Editing a minibinder against a DUF4248 domain-containing protein

The surface that this binder covered was a helical stretch and its neighbouring loops on a DUF4248 domain-containing protein from Bacteroidales. It was rich in positively charged side chains, with hydrophobic and polar ones among them. Nothing was measured at the bench: all structures and binding outcomes here were computed.

Target sequence: MQFPYTSLTKTELAQLYLPEFTAAVARRKLNVWIARNRQLTDCLQQTGYSSRLHLLTPAQVKCIVHYLGEP

Starting binder, 90 residues: SNVEEEFRVEKKLVEDVIEVVPDLLDDIKDLAKMGKVKEARKLKKKAKKLHKKLVAFLKSANRASPKDIKKAKKLIKKFEKLNDEVYDLQ

Predicted structure:
């Protein structure tokens, strides 16, 4: 079974990776992980990604899962 | 003991909050770029004050105690409130 690449809020995706954290901390840890991965930020730039966006497109979710792994 | 385990969990959460304060400050900086300069200045002061309290907590909380567990939980709740204030302005 493969991770479904559907639109998710960044908070929802962050909590899949980090279910032990609060929504706010999980979201911000995901932001930090993205910022530290140049290949991931390059992938996201092609999709119109901004760190302020709350809702992720399927293409953005695909970038994240590709470089960070499935949650 | 249960107190020691709970303290370790809360201390780790304080460490995690400290790690993400720079990301919160980046969002506050972006509020100023959006023209919300007065709000951003107020929030920046709150964030820096909270950061100092979080760091001071880690330096002073060397032994597990119910008092320090409660203090850690209060600091984490202040972070969540500050995060909500920033979010509401975005």

The binder's first helix ran past the target's Phe21, Arg28, Lys29, Asn31, Arg36 and Arg52, while its third helix met the target's Thr22, Ala24, Val25, Arg27, Arg28 and His54. A script made each candidate by editing the best design so far, so every edited residue belongs to the binder.

1. Asp23→Leu replaced an aspartate that made a salt bridge and a backbone hydrogen bond to the target's Arg28 and also hydrogen-bonded to its Asn31. The predicted grip on the target was far looser than before. No reliable bound arrangement emerged, plausibly because leucine has neither the charge nor the polar atoms to satisfy those side chains. The edit was dropped.

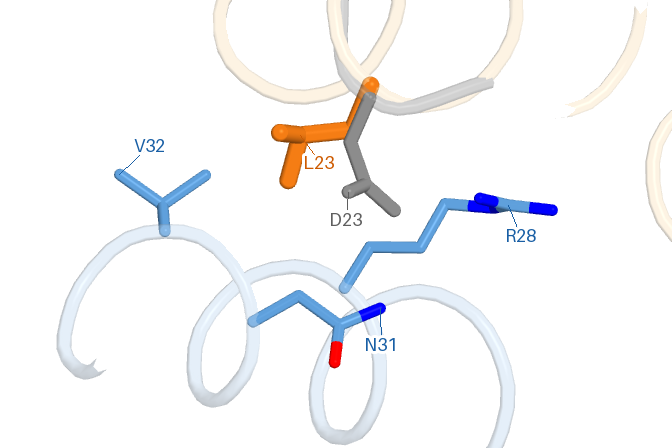
Asp23→Leu laid onto the earlier pose, with the old side chain gray, the new one orange, and target residues Arg28, Asn31 and Val32 blue. These views use one predicted model apiece and draw its polar contacts as dashes; some don't hold up in repeat predictions, and the text doesn't count them.

2. Lys12→Arg/Asp23→Glu/Asp27→Gln changed a lysine with no lasting target contact and two aspartates paired with the target's Arg28. Predicted binding was essentially unchanged, and the starting design stayed. Arg12 found no steady partner, Glu23 kept the links to the target's Arg28 and Asn31, and Gln27 hydrogen-bonded to its Ser51 instead. Keeping an acid at position 23 may have made the set tolerable.

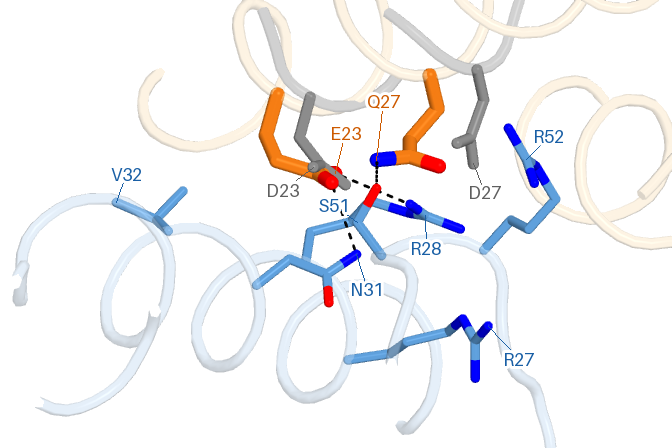
Asp23→Glu/Asp27→Gln near target residues Arg28, Asn31 and Ser51.

3. Leu13→His/Glu80→Asp/Asn83→Asp altered residues that, respectively, rested on the target's Phe21, hydrogen-bonded to its Thr22, and hydrogen-bonded to its Arg27 and Arg28. The set was expected to raise affinity and was carried forward. His13 and Asp80 kept the same partners, while Asp83 formed salt bridges with both arginines. That charge pairing is an attractive explanation, but none of these edits was tested alone.

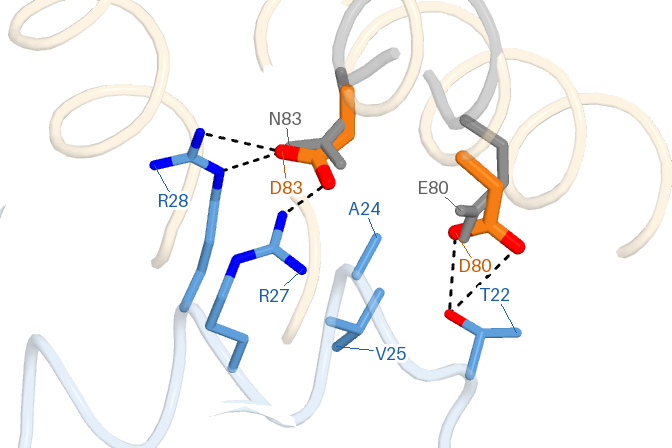
Glu80→Asp/Asn83→Asp near target residues Thr22, Arg27 and Arg28.

4. His13→Leu/Asp23→Leu/Leu24→Ile changed the histidine on the target's Phe21, the aspartate at its Arg28 and Asn31, and a leucine lying against that arginine. Relative to the best design so far, the computed outcome was a large loss, and the set was discarded. The binder could not be placed with confidence. Asp23→Leu had done the same alone, so this said little about the other edits.

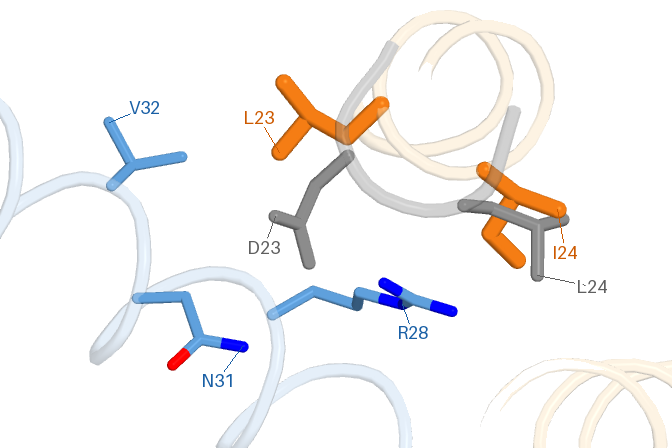
Asp23→Leu/Leu24→Ile with target residues Arg28, Asn31 and Val32.

5. Gln90→Thr edited the binder's last residue, which only grazed the target's His54. Binding was expected to stay level with the best design so far, and glutamine was retained. Threonine made equally marginal contact, suggesting that neither side chain contributed much there.

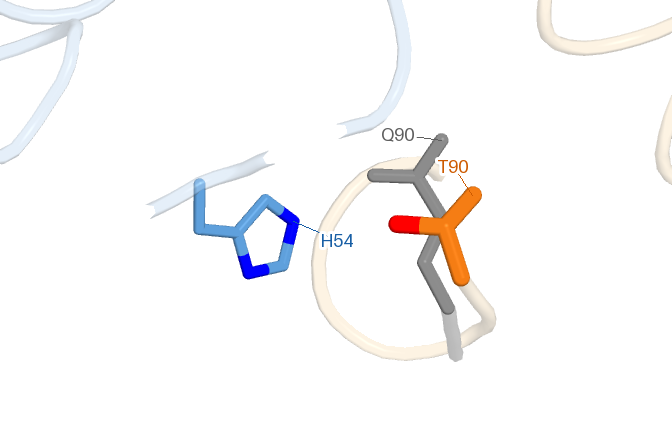
Gln90→Thr beside the target's His54.

6. Asp80→Met replaced a side chain that sat against the target's Thr22 and hydrogen-bonded to it. Predicted affinity declined, so Asp80 stayed. Methionine still touched the threonine but lost the hydrogen bond. Both glutamate and aspartate had made that bond, which suggests that this spot rewarded a good acceptor over hydrophobic contact alone.

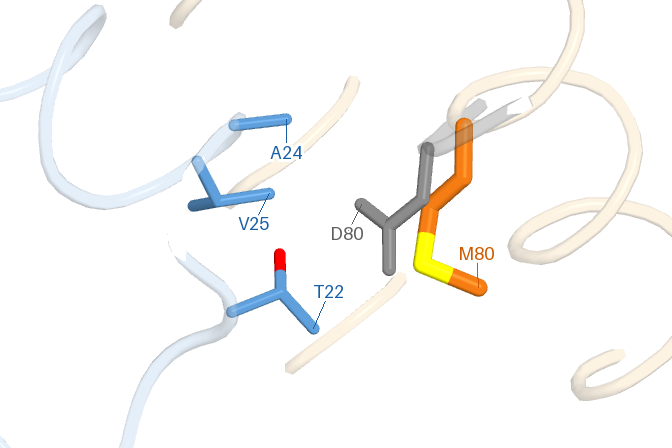
Asp80→Met with target residues Thr22, Ala24 and Val25.

7. Asp23→Ile exchanged the acid bonded to the target's Arg28 and Asn31 for a branched hydrocarbon. The modelled grip was looser, and the edit was not kept. Ile23 leaned on the target's Val32 instead, and salt bridges from the binder's Asp16 and Asp30 also disappeared. The new hydrophobic contact apparently could not repay the lost polar ones.

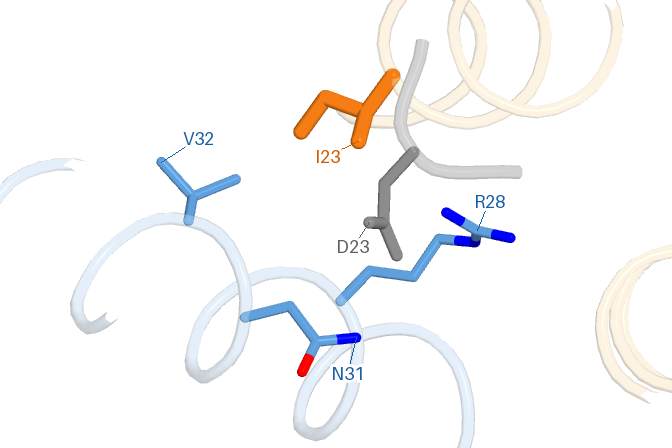
Asp23→Ile with target residues Arg28, Asn31 and Val32.

8. Tyr87→Met replaced a ring that by then lay against the target's Arg27 and His54. The predicted change in binding was an increase, making this the best design so far. Met87 kept only the Arg27 contact, while the binder's His13, Val20 and Gln90 gained contacts with the target's Thr22, Val25 and Arg52, respectively. Some links to the target's Lys29 and Asn31 were lost. A flexible methionine may have fitted the arginine's hydrocarbon stem better and let the helices resettle.

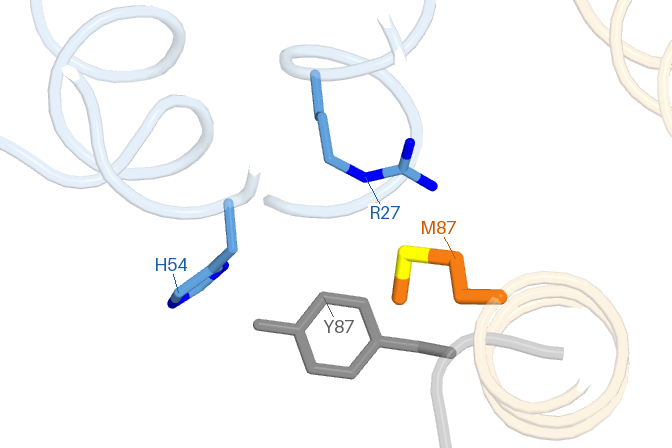
Tyr87→Met with target residues Arg27 and His54.

9. Glu19→Pro changed a first-helix residue that formed a salt bridge with the target's Lys29. It was expected to lower affinity and was dropped. Pro19 had no persistent contact with the target. Besides removing the charge, proline lacks the backbone amide hydrogen that a helix relies on, so it may also have distorted this stretch.

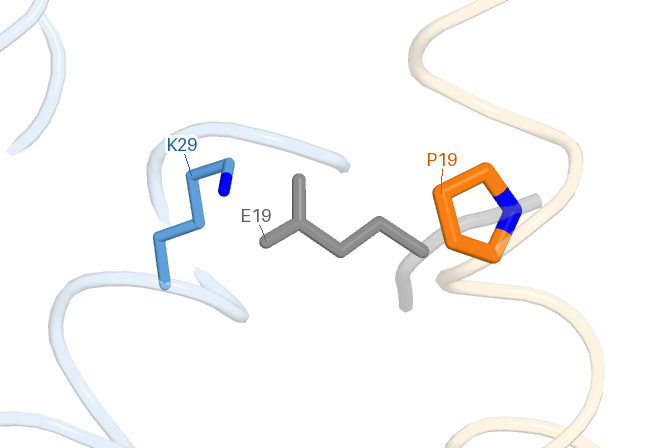
Glu19→Pro beside the target's Lys29.

10. Asp27→Glu lengthened an acid paired with the target's Arg28 by one methylene. The computed binding outcome was a loss, and Asp27 stayed. Glu27 made the same salt bridge, so the contacts did not explain the result. The longer, more flexible chain might have cost more to hold in place.

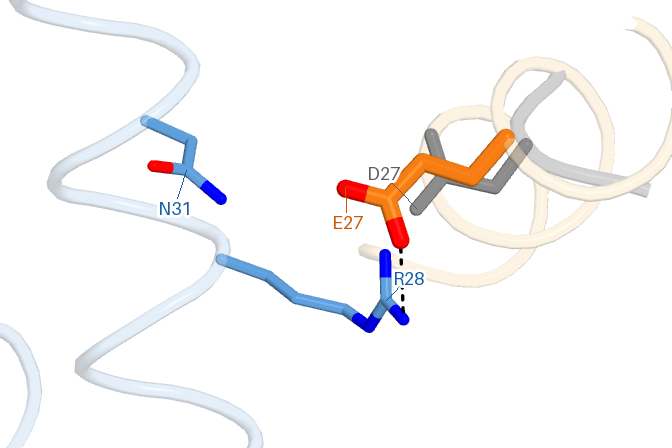
Asp27→Glu with target residues Arg28 and Asn31.

11. Leu24→Arg replaced the leucine resting against the target's Arg28. Binding was expected to decrease sharply, and the candidate was set aside. No dependable complex was found. A likely reason is that the edit removed a hydrophobic support and put a positive charge beside the target's own arginine.

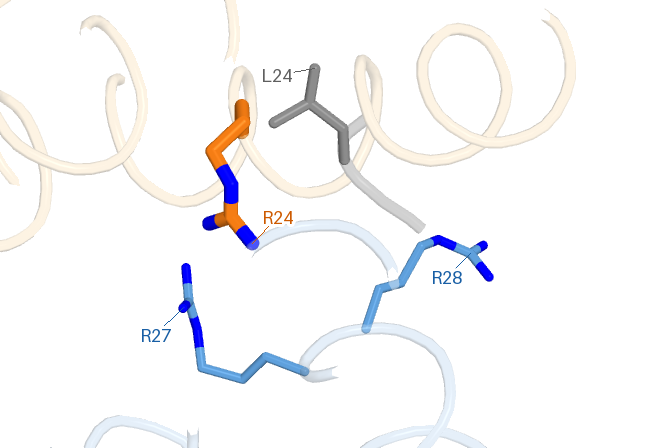
Leu24→Arg with target residues Arg27 and Arg28.

12. Met87→Glu put an acid where methionine lay along the target's Arg27. Predicted affinity fell below that of the best design so far, so Met87 remained. Glu87 formed no salt bridge with that arginine and merely brushed the target's His54. Salt bridges regained elsewhere did not compensate, suggesting that position 87 was useful for packing despite the positive charge nearby.

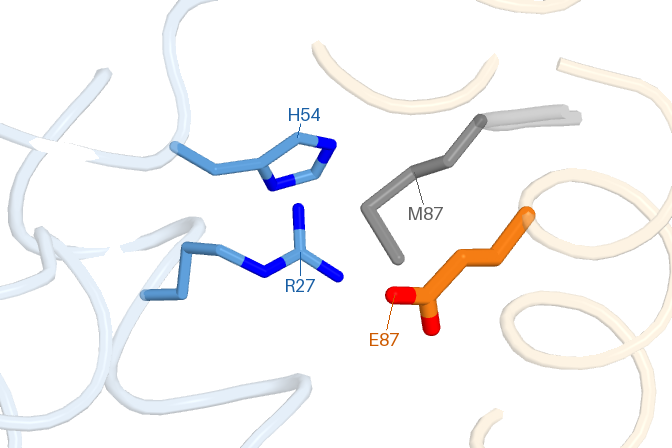
Met87→Glu with target residues Arg27 and His54.

13. Asp23→Gln substituted a neutral amide for an acid that was salt-bridged to the target's Arg28. The predicted grip was far looser, and the edit was discarded. Gln23 looked well connected, touching and hydrogen-bonding to the target's Arg28 and Asn31, but the salt bridge was gone. Since the similarly sized glutamate had been tolerated among the edits of candidate 2, the missing charge was the likeliest cause.

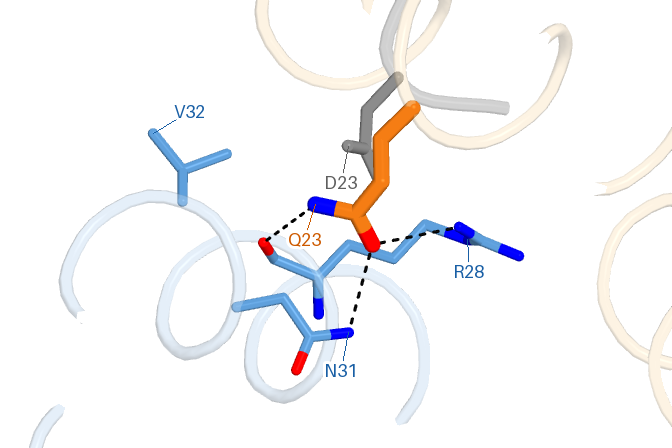
Asp23→Gln with target residues Arg28, Asn31 and Val32.

14. Phe79→Tyr added a hydroxyl to a ring that touched the target's Ala24. Modelled binding decreased, and phenylalanine was retained. Tyr79 kept that contact and hydrogen-bonded to the target's Arg28, but the binder's Asp23 lost its salt bridge to the same arginine. The new bond may have come at the expense of a more valuable one.

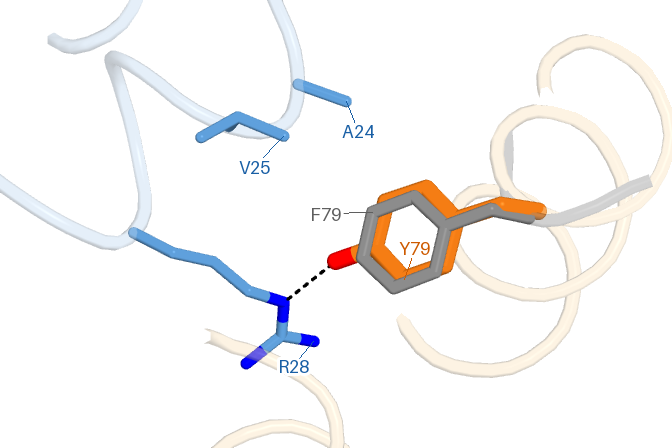
Phe79→Tyr with target residues Ala24, Val25 and Arg28.

15. Glu19→Phe placed an aromatic ring where the acid had paired with the target's Lys29. The edit was expected to reduce affinity and was not carried forward. Phe19 settled against the target's Val32 and Arg36, and contacts shifted elsewhere along the first helix. The added packing was probably worth less than the charge pair it replaced.

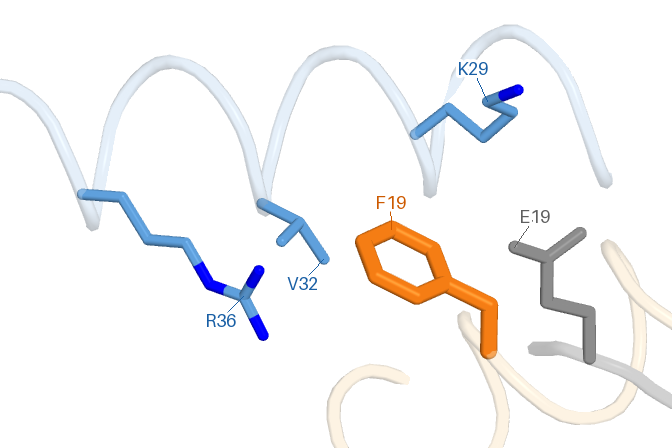
Glu19→Phe with target residues Lys29, Val32 and Arg36.

16. Asp23→Ala/Asp27→Gln/Met87→Gln changed both first-helix acids at the target's Arg28, along with the methionine on its Arg27. The predicted outcome was a large loss, and none was kept. The binder adopted a different pose, with Ala23 on the target's Ser51, Gln27 bonded to the backbone of its Arg52, and Gln87 still on its Arg27. Losing both acids may have released the helix from Arg28, although the individual effects could not be separated.

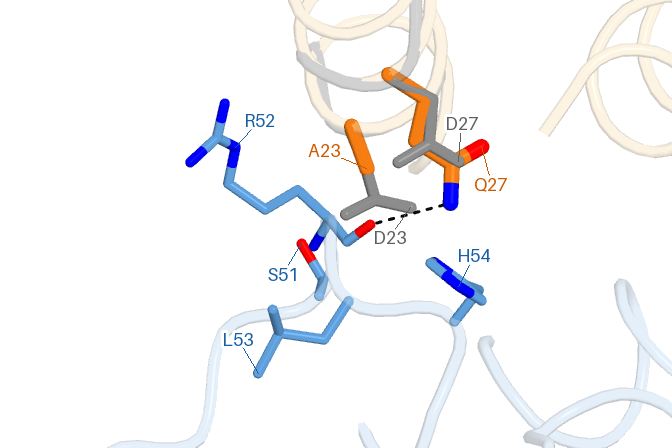
Asp23→Ala/Asp27→Gln near target residues Ser51 and Arg52, with the old binder laid onto the new pose.

17. Glu19→Tyr swapped the acid facing the target's Lys29 for a ring bearing a hydroxyl. Binding was expected to decrease relative to the best design so far, and Glu19 stayed. Tyr19 lay against the lysine but could not form a salt bridge. Together with the proline and phenylalanine results, this pointed to a preference for negative charge here.

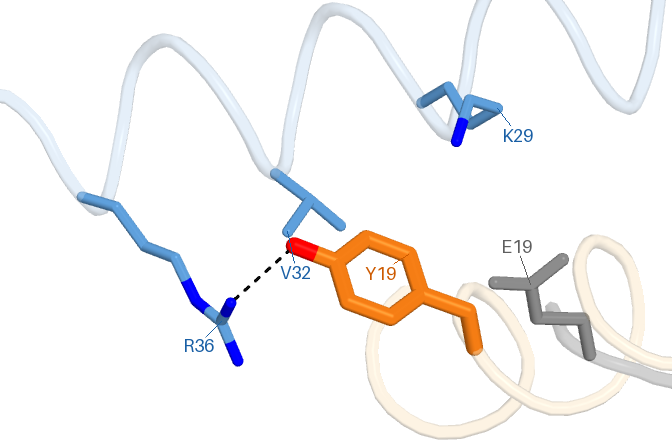
Glu19→Tyr with target residues Lys29, Val32 and Arg36.

18. Asp16→Ala trimmed an aspartate that rested on the target's Phe21. Predicted affinity improved, and the edit was carried forward. Ala16 kept that contact, while the binder's His13 gained packing against the target's Phe21 and Val25 and a hydrogen bond to the backbone of its Thr22. Asp16 had already lost its salt bridge to the target's Lys29 in candidate 8. Removing an unpaired charge beside an aromatic ring plausibly made burial cheaper and gave His13 room to settle.

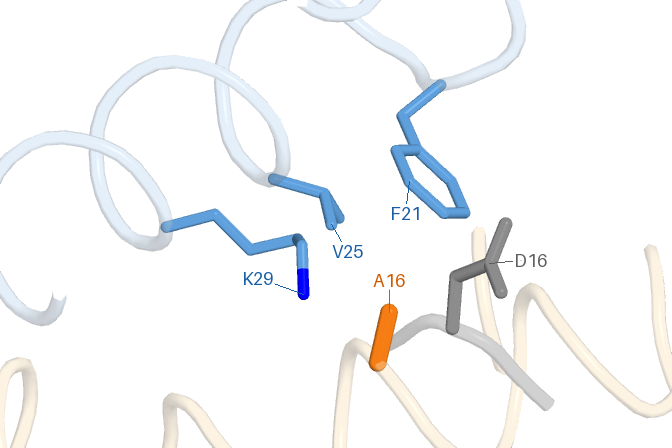
Asp16→Ala with target residues Phe21, Val25 and Lys29.

19. Asp30→Gln neutralized an acid paired with the target's Arg52. The predicted grip was about as tight as before, and Asp30 was left in place. Gln30 held no steady contact, so this salt bridge appeared dispensable, perhaps because it lay at the edge of the interface where water competes well.

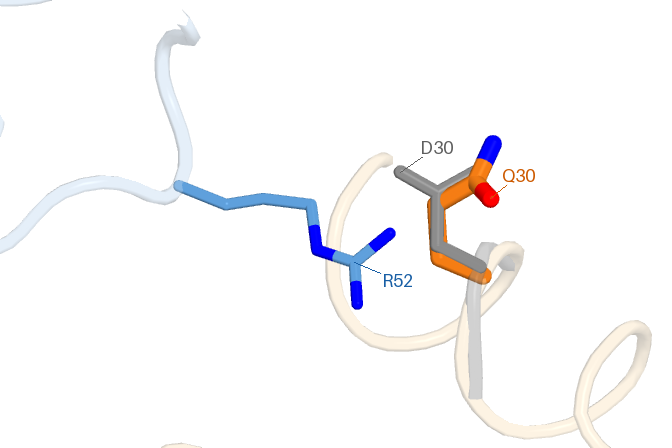
Asp30→Gln beside the target's Arg52.

The best design overall was candidate 18, which carried Leu13→His/Asp16→Ala/Glu80→Asp/Asn83→Asp/Tyr87→Met. It was predicted to bind far better than the starting design, and its interface was modelled with confidence.

Final sequence: SNVEEEFRVEKKHVEAVIEVVPDLLDDIKDLAKMGKVKEARKLKKKAKKLHKKLVAFLKSANRASPKDIKKAKKLIKKFDKLDDEVMDLQ

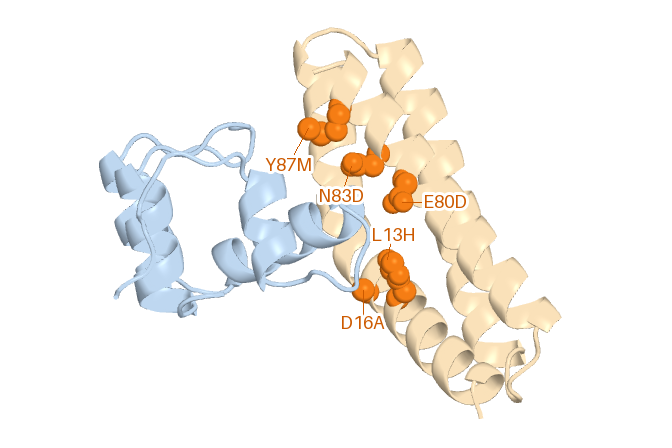
The whole final complex, with the target pale blue, the binder pale orange and the side chains that differ from the start shown as orange spheres.

The predictions favored a binder that surrounded the target's Arg28 with both acids and hydrophobic side chains. Binder residues Asp23, Asp27 and Asp83 supplied the charge, with Asp83 also reaching the target's Arg27, while the binder's Val20, Leu24 and Phe79 supplied the packing. The evidence for an acid was strongest at position 23, and aspartate was preferred to glutamate at 27. The predictions also favored glutamate at 19, facing the target's Lys29 and Arg36, and a hydrogen-bond acceptor at 80 for its Thr22.

Acids were not favored everywhere on this positive surface. Alanine did better than aspartate at binder position 16, where it shared the target's Phe21 with the binder's His13, and methionine did better than tyrosine or glutamate at 87. The edits tried at 30 and 90 made little difference. On these predictions, the things to avoid were a neutral residue at 23, arginine at 24, proline or an aromatic ring at 19, tyrosine at 79 and methionine at 80.